Researcher: What is the target?

Modeller: A bacterial O-6-methylguanine DNA methyltransferase, a DNA repair protein.

Researcher: The binder is an antibody Fv, numbered sequentially along each chain. Which site does it cover, given these sequences?

Target: MDEIFKQQVYEITRLIPKGRVSTYGAIAKAVGYPNHSRHVGKAMSGCPKDVPAHRVVSSSGTLSVKEFLPKLEAEGVIIENFRIRNFKKLFWDPLTEL

Starting design: VH: QVQLKESGPGLVAPSQSLSITCTVSGFSLTNKAVNWVRQPPGKGLEWLGMIASNDVTRYNSALKSRLSISKDNSKSQVFLKMNSLHTDDTARYYCARIGRMVMDYWGQGTTLTVSS VL: DIQMTQSPASLSASVGETVTITCRASGNIINKLAWYQQKQGKSPQLLVYYASTLADGVPSRFSGSGSGTQYSLKINSLQPEDFGSYYCQHYNVISRTFGGGTKLEIK

Modelled complex:
């Protein structure tokens, strides 16, 4: 995986505000590779500790990594059956918000 | 009606510090990043740095040691501080909002002259 | 760090002509390239982002193109209000780099 791509993914993720979430696809699009959402997911699995990977979820607002649930709840995100309540309101699109 | 307006001291002596304020309206600093850009007289644009909605800052690497960007969300103000001014820092200073990762709204700019 | 080389530095043209301004990046920038217009005494204004997408309200006589390291802004059928300076900008999530600018003057 390209190191420049990984660093861009991590930098976008660091900019996600506490209590907000983004998606693998939105981050991929912002880096310039809109079809690379799976590569974003792969980059997150090995990310540095300071990267808030728990703020990046699927496009449906569903968590596939259950270890992220307590981290998101600590930030005030309400989750029901691994799905973020009010996902559209909490969605942070880097192309709209940066 | 997104607006940004810069205000600063106008004239400063070399070796002193600059402080410029960007006052914004029509958007919240908790939602949008703000950039600083300068333009020396008759010359091109130079990116200085940014502050993101979550307070993360990034700087032009050539100027990083002299720059500090901060903000007060409740006052809708962003602050640029530059230390150890040189006459080469004479320029028009702009703040601009980021949208779609580009600068979609700009202030009018404020002129800084560094002269002894 | 990506460096942007913009050319020409200045250009004289008449109303009705078509002009092209170019920017070369020191490495592949994946269409992360914007164009700004600055009229004399005014703030810059966004014209193009993502290499070829026109910003809202920009006349269709402006067009951006390019990929990889080579990018262009084309202005068809110049109007009096198009004279001024033009800047390309490479951007990513944490940094921005402007080209040196092109001053477009009336012949």
């Amino acid at each position: 995986m390209d190191e420049i791509f990984k660093q861009q993914v991590y930098e976008i993720t660091r900019l996600i505000p506490k209590g907000r979430v983004s998606t693998y696809g939105a981050i991929a699009k912002a880096v310039g590779y809109p079809n690379h959402s799976r590569h974003v997911g792969k980059a997150m699995s090995g990310c540095p500790k300071d990267v808030p990977a728990h703020r990046v979820v699927s496009s449906s607002g569903t968590l596939s990594v259950k270890e992220f649930l307590p981290k998101l709840e600590a930030e005030g995100v309400i989750i029901e059956n691994f799905r973020i309540r009010n996902f559209k309101k909490l969605f942070w699109d880097p192309l709209t918000e940066l | 009606q997104v607006q940004l307006k810069e205000s600063g001291p106008g004239l400063v002596a070399p070796s002193q510090s600059l402080s410029i304020t960007c006052t914004v309206s029509g958007f919240s600093l908790t939602n949008k990043a703000v950039n600083w850009v300068r333009q020396p007289p008759g010359k091109g644009l130079e990116w200085l740095g940014m502050i993101a909605s979550n307070d993360v800052t990034r700087y032009n690497s050539a100027l990083k040691s002299r720059l500090s960007i901060s903000k007060d969300n409740s006052k809708s103000q962003v602050f640029l501080k530059m230390n150890s001014l040189h006459t080469d820092d004479t320029a028009r200073y702009y703040c601009a909002r980021i949208g779609r990762m580009v600068m979609d709204y700009w202030g009018q700019g404020t002129t800084l002259t560094v002269s002894s | 760090d990506i460096q942007m080389t913009q050319s020409p530095a200045s250009l004289s043209a008449s109303v009705g002509e078509t002009v092209t301004i170019t920017c070369r990046a020191s490495g592949n920038i994946i269409n992360k390239l914007a164009w700004y217009q600055q009229k004399q005494g005014k703030s810059p204004q966004l014209l193009v982002y993502y290499a070829s997408t026109l910003a809202d309200g920009v006349p269709s006589r402006f067009s951006g193109s390019g990929s990889g390291t080579q990018y262009s802004l084309k202005i068809n059928s110049l109007q009096p209000e198009d004279f001024g300076s033009y800047y390309c900008q490479h951007y990513n999530v944490i940094s921005r780099t402007f080209g040196g600018g092109t001053k477009l003057e009336i012949k």

Modeller: Mainly the target's helix around Glu11 to Leu15, the stretch from Ala30 to Tyr33, and the C-terminal end through Leu98. Structures and outcomes here are all computed, with each effect judged from a predicted interface and nothing measured in a lab.

Researcher: The first round pairs heavy-chain A52V and R58W. Ala52 grazes target Leu15, and Arg58 forms a salt bridge with target Glu11. What happens?

Modeller: The pair is expected to hurt badly, and no reliable pose emerges. Tryptophan cannot replace the charge pairing, and valine may crowd Leu15, but either could be responsible.

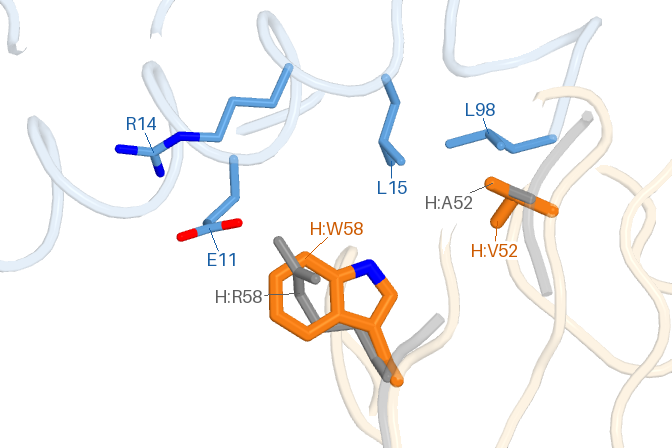
Heavy-chain R58W and A52V near target Glu11, Arg14, Leu15 and Leu98, with old side chains gray, new ones orange and target residues blue. Each close-up shows one of several predicted models, with close polar atoms joined by dashes; some don't hold up in repeat predictions, and the text doesn't count them.

Researcher: What about heavy-chain N31R? That CDR-H1 asparagine only brushes target Glu97.

Modeller: It is expected to enhance affinity, so it joins the best design so far. Arg31 forms a salt bridge with Glu97, which apparently outweighs sitting near the target's similarly charged Arg20.

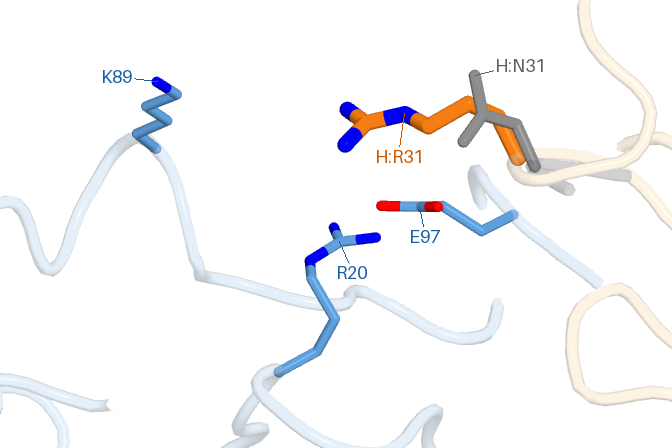
Heavy-chain N31R with target Arg20, Lys89 and Glu97.

Researcher: And heavy-chain R31F, replacing the arginine that pairs with target Glu97?

Modeller: That is expected to reduce affinity. Phenylalanine hardly reaches target Arg20 or Glu97, so it seems to surrender the salt bridge without gaining useful packing.

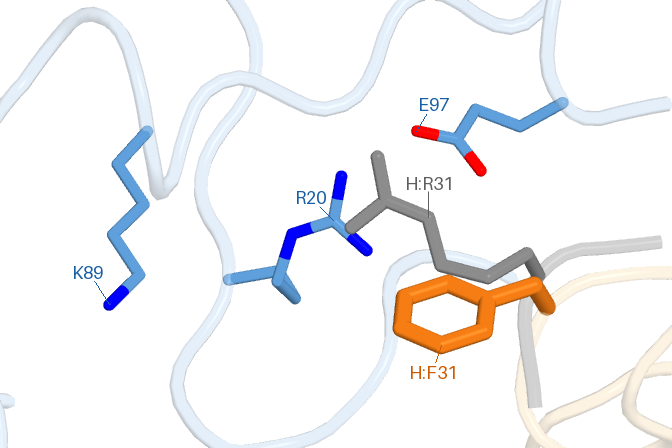
Heavy-chain R31F beside target Arg20, Lys89 and Glu97.

Researcher: Next come heavy-chain M101W and light-chain V93W. Met101, in CDR-H3, rests on target Leu95 and Leu98 and shares a backbone hydrogen bond with the latter. Val93, in CDR-L3, lies against target Glu11 and Ile12.

Modeller: Together they are expected to reduce affinity sharply. The complex cannot be placed with confidence, perhaps because the two large rings overfill the interface.

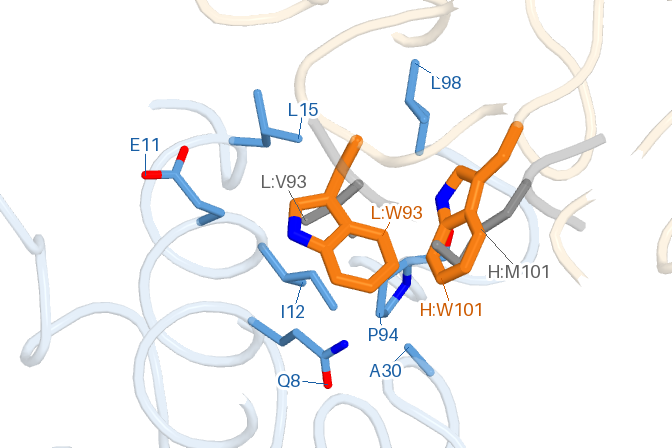
Light-chain V93W and heavy-chain M101W among target Gln8, Glu11, Ile12, Leu15, Ala30, Pro94 and Leu98.

Researcher: Suppose light-chain V93W comes with heavy-chain V56F instead? Val56 touches target Leu15, and Val93 still meets Glu11 and Ile12.

Modeller: This is expected to hurt. Phe56 contacts target Arg14 and Leu15. Trp93 spreads across target Gln8, Ile12, Leu15, Ala30, Pro94 and Leu98, and hydrogen-bonds to Ala30's backbone. However, heavy-chain Arg100 and Met101 lose their backbone bonds to the target's C-terminal end. The added bulk may displace CDR-H3, at a cost the extra packing does not repay.

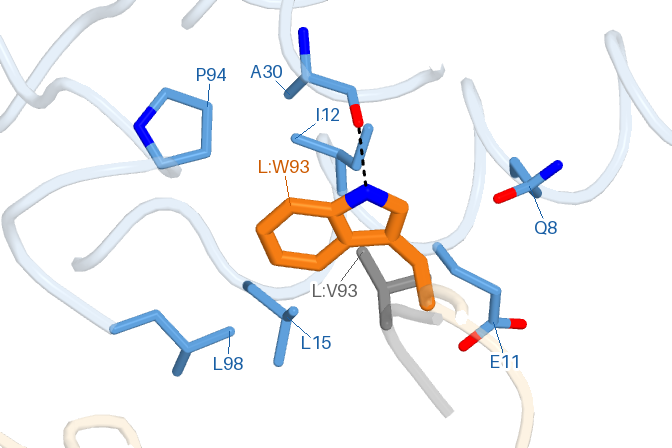
Light-chain V93W amid target Gln8, Glu11, Ile12, Leu15, Ala30, Pro94 and Leu98.

Researcher: How does heavy-chain R31M fare, in place of the arginine bridging to target Glu97?

Modeller: Affinity is expected to be reduced. Methionine is long and flexible but neutral, and only skims target Arg20 and Glu97. That suggests arginine's charge matters beyond its reach.

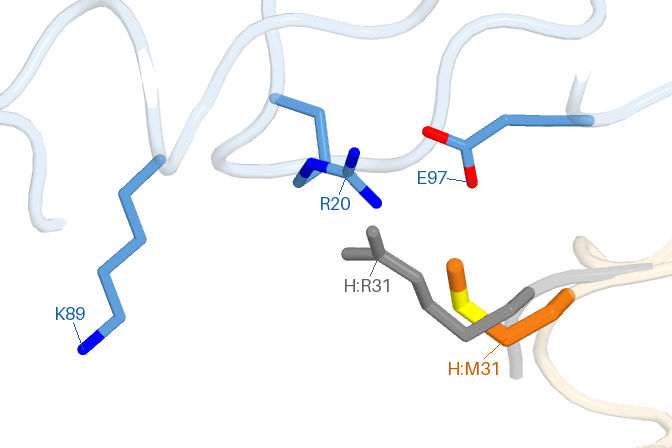
Heavy-chain R31M near target Arg20, Lys89 and Glu97.

Researcher: Now heavy-chain R31N with light-chain V93I, changing the partner of target Glu97 and the valine against target Glu11 and Ile12.

Modeller: The combination is expected to hurt greatly. Asn31 loses the salt bridge, while Ile93 keeps valine's partners. The drop is larger than undoing N31R would suggest, so isoleucine may fit poorly, though its contacts do not show why.

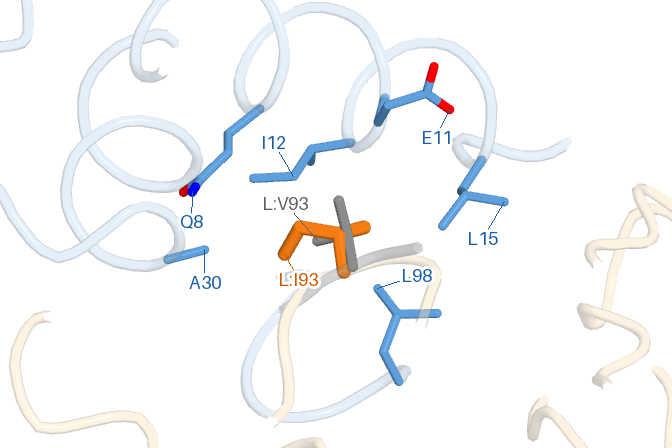
Light-chain V93I with target Gln8, Glu11, Ile12, Leu15, Ala30 and Leu98.

Researcher: What of heavy-chain A33Y and M50L? Ala33 lightly touches target Glu97 and Leu98, and Met50 grazes target Leu15 and Leu98.

Modeller: They are expected to reduce affinity substantially. Tyr33 settles against both target leucines, but Leu50 makes no lasting contact. Heavy-chain Asn54 also loses its backbone bond to target Leu15 and its packing on Leu15 and Pro17. The tyrosine might wedge CDR-H2 away, although the mutations cannot be separated.

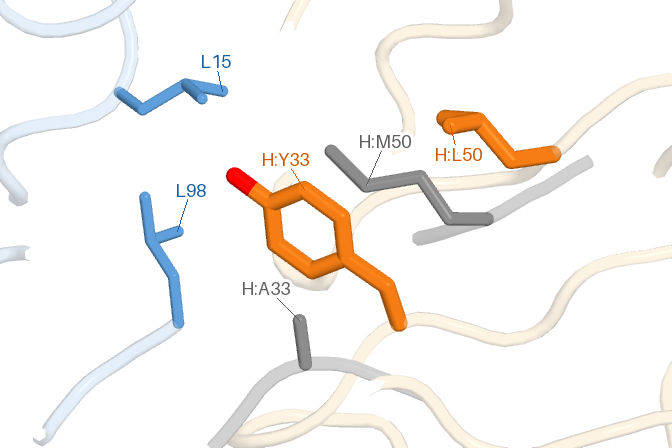
Heavy-chain A33Y and M50L beside target Leu15 and Leu98.

Researcher: Take heavy-chain N54D and M101Q. Asn54 hydrogen-bonds to the backbone of target Arg14 and Leu15 and leans on Leu15 and Pro17. Met101 sits against target Leu95 and Leu98.

Modeller: These are expected to hurt severely, leaving no dependable pose. Aspartate lacks asparagine's side-chain hydrogen-bond donor, and glutamine brings a polar group among leucines. Either could explain it.

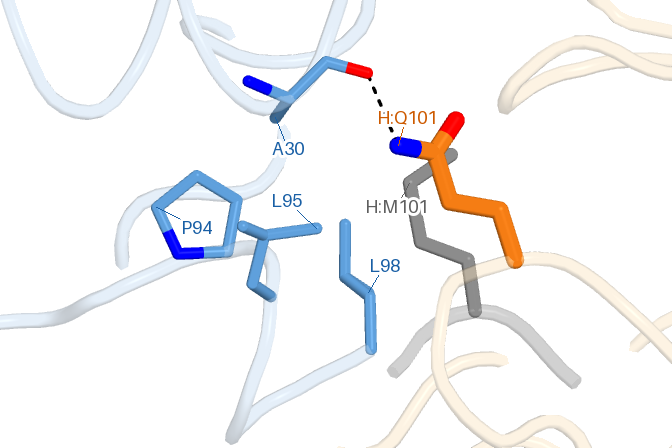
Heavy-chain M101Q near target Ala30, Pro94, Leu95 and Leu98.

Researcher: And heavy-chain R58H with M101F? Arg58 pairs with target Glu11, while Met101 contacts target Leu95 and Leu98.

Modeller: This round is expected to reduce affinity. His58 scarcely reaches Glu11. Phe101 keeps methionine's contacts and adds target Ala30, but light-chain Lys32 loses its bond to that residue's backbone. Heavy-chain Arg100 switches its backbone bond from target Leu95 to Leu98. The missing salt bridge is a plausible cause, as is crowding by the ring.

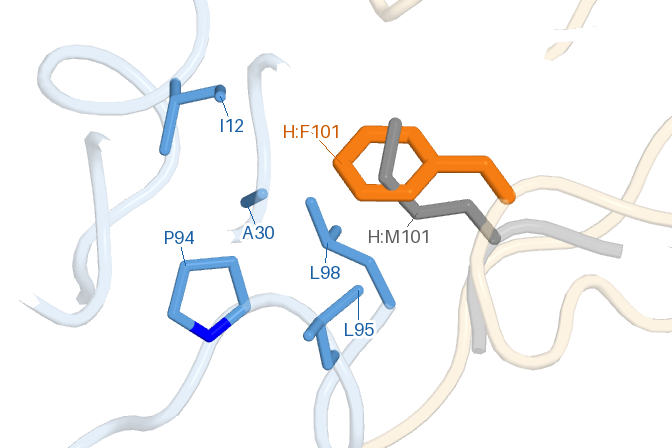
Heavy-chain M101F with target Ile12, Ala30, Pro94, Leu95 and Leu98.

Researcher: Consider heavy-chain I98L and light-chain I94V. Ile98, in CDR-H3, touches the target's Leu98, and Ile94, in CDR-L3, touches target Glu11.

Modeller: They are expected to help, and both enter the best design so far. Each keeps its partner, and heavy-chain Arg100 gains a backbone bond with target Leu98. That bond also appears in rounds that fare worse, so it is not a sufficient explanation. Subtle reshaping may let the loops settle better.

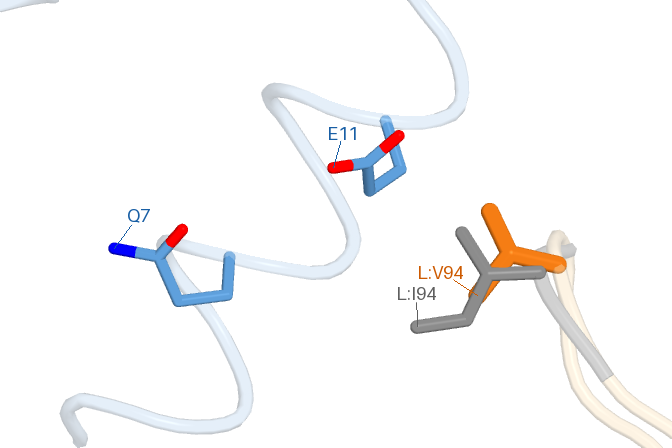
Light-chain I94V near target Gln7 and Glu11.

Researcher: What about heavy-chain L98F with light-chain I30K? The leucine rests on target Leu98, and Ile30, in CDR-L1, on target Tyr33.

Modeller: The pair is expected to hurt. Phe98 still meets the target leucine, while Lys30 retains the packing on Tyr33 and adds a hydrogen bond to it. These contacts leave the loss unexplained.

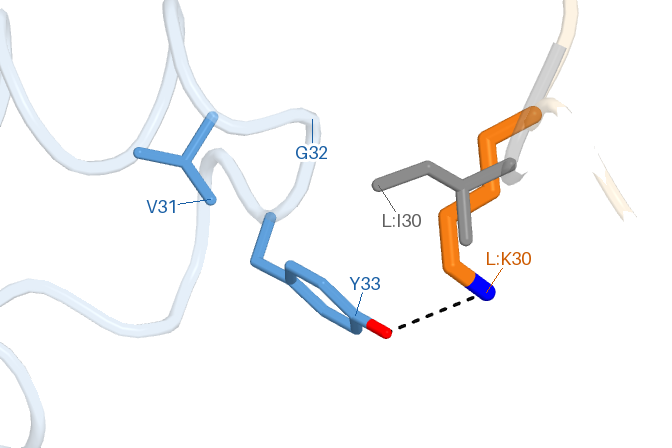
Light-chain I30K beside target Val31, Gly32 and Tyr33.

Researcher: Then heavy-chain R31D and L98D, replacing the arginine paired with target Glu97 and the leucine against target Leu98?

Modeller: Affinity is expected to be greatly reduced, and the pose becomes uncertain. Asp31 would probably repel Glu97, while Asp98 would put a charge against a hydrophobic side chain.

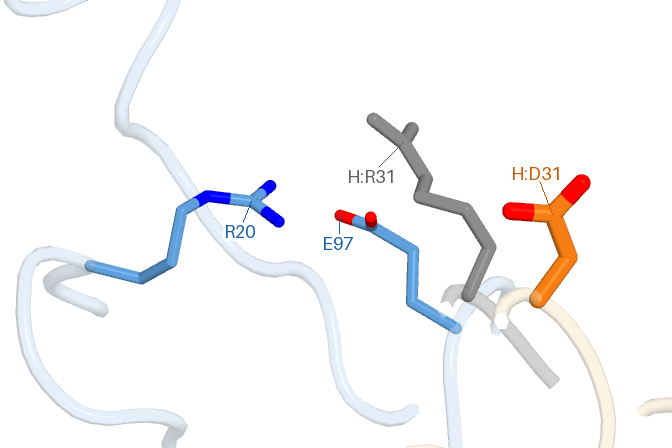
Heavy-chain R31D with target Arg20 and Glu97.

Researcher: How do heavy-chain R100I and M101V do? Both old residues form backbone hydrogen bonds with target Leu98, and Met101 also touches target Leu95.

Modeller: They are expected to hurt considerably, with no trustworthy pose. Both replacements branch close to the backbone, which may distort the loop that makes those bonds.

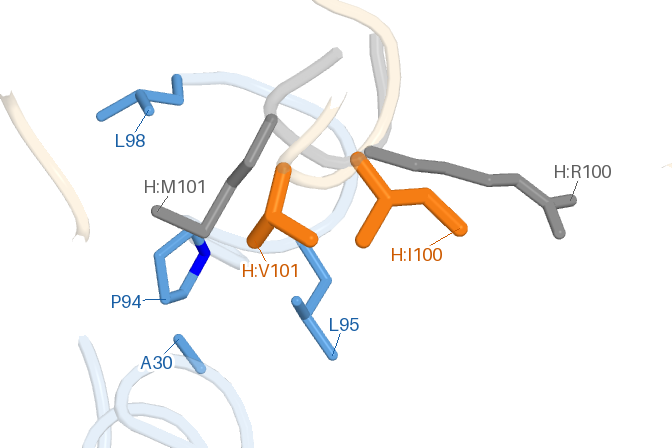
Heavy-chain M101V and R100I near target Ala30, Pro94, Leu95 and Leu98.

Researcher: And heavy-chain S53E with G99I? Ser53, in CDR-H2, brushes target Pro17 and Trp92, and Gly99, in CDR-H3, grazes target Leu98.

Modeller: This pair is expected to enhance affinity, and both are kept. Glu53 forms a salt bridge with target Arg20, hydrogen-bonds to Trp92, and lies against Pro17 and Glu97, despite sharing the latter's charge. Ile99 only skims target Leu95, Thr96 and Leu98, while heavy-chain Met101 shifts from Leu95 to Ala30. The glutamate offers the clearer chemical explanation, but its effect is not isolated.

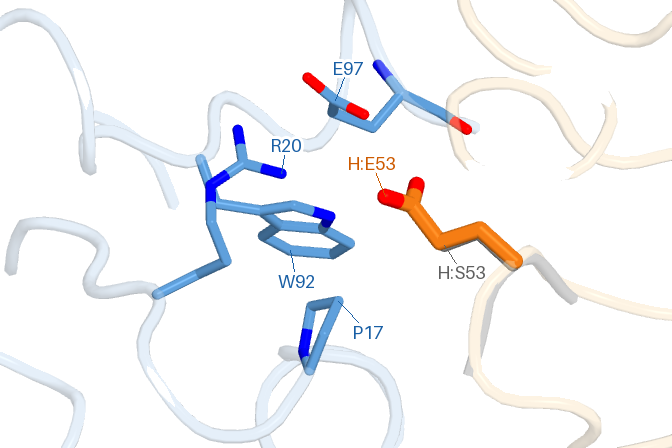
Heavy-chain S53E among target Pro17, Arg20, Trp92 and Glu97.

Researcher: Which design is best overall?

Modeller: The one carrying heavy-chain N31R, S53E, I98L and G99I, plus light-chain I94V. Its modelled interface is confident, and it is expected to bind much better than the start.

Final design: VH: QVQLKESGPGLVAPSQSLSITCTVSGFSLTRKAVNWVRQPPGKGLEWLGMIAENDVTRYNSALKSRLSISKDNSKSQVFLKMNSLHTDDTARYYCARLIRMVMDYWGQGTTLTVSS VL: DIQMTQSPASLSASVGETVTITCRASGNIINKLAWYQQKQGKSPQLLVYYASTLADGVPSRFSGSGSGTQYSLKINSLQPEDFGSYYCQHYNVVSRTFGGGTKLEIK

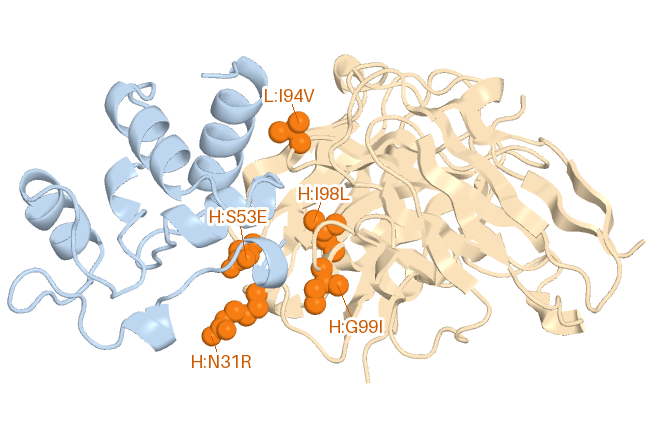
The final complex, with the target pale blue, the binder pale orange and side chains that differ from the start as orange spheres.

Researcher: So what does this target want from a binder?

Modeller: The predictions favor complementary charges alongside modestly sized hydrophobic groups. On the heavy chain, that means Arg58 facing target Glu11, and Glu53 facing target Arg20 and Trp92. Arginine is preferred at position 31, although its bridge to target Glu97 is absent from the final model.

Backbone bonds also carry the modelled interface. Heavy-chain Asn54 engages target Arg14 and Leu15, heavy-chain Lys32 engages Thr96, heavy-chain Arg100 and Met101 hold the C-terminal end, and light-chain Lys32 reaches Ala30 and Val31. For packing, the predictions favor heavy-chain Val56, Leu98 and Met101, with light-chain Ile30 against target Tyr33 and light-chain Val93 and Val94 along the Glu11 helix.

They disfavor large aromatics at these packing positions, polar replacements for heavy-chain Leu98 or Met101, and removing the arginines, though much of that evidence comes from paired mutations. Extra contacts seem to be poor compensation for disturbing the backbone bonds.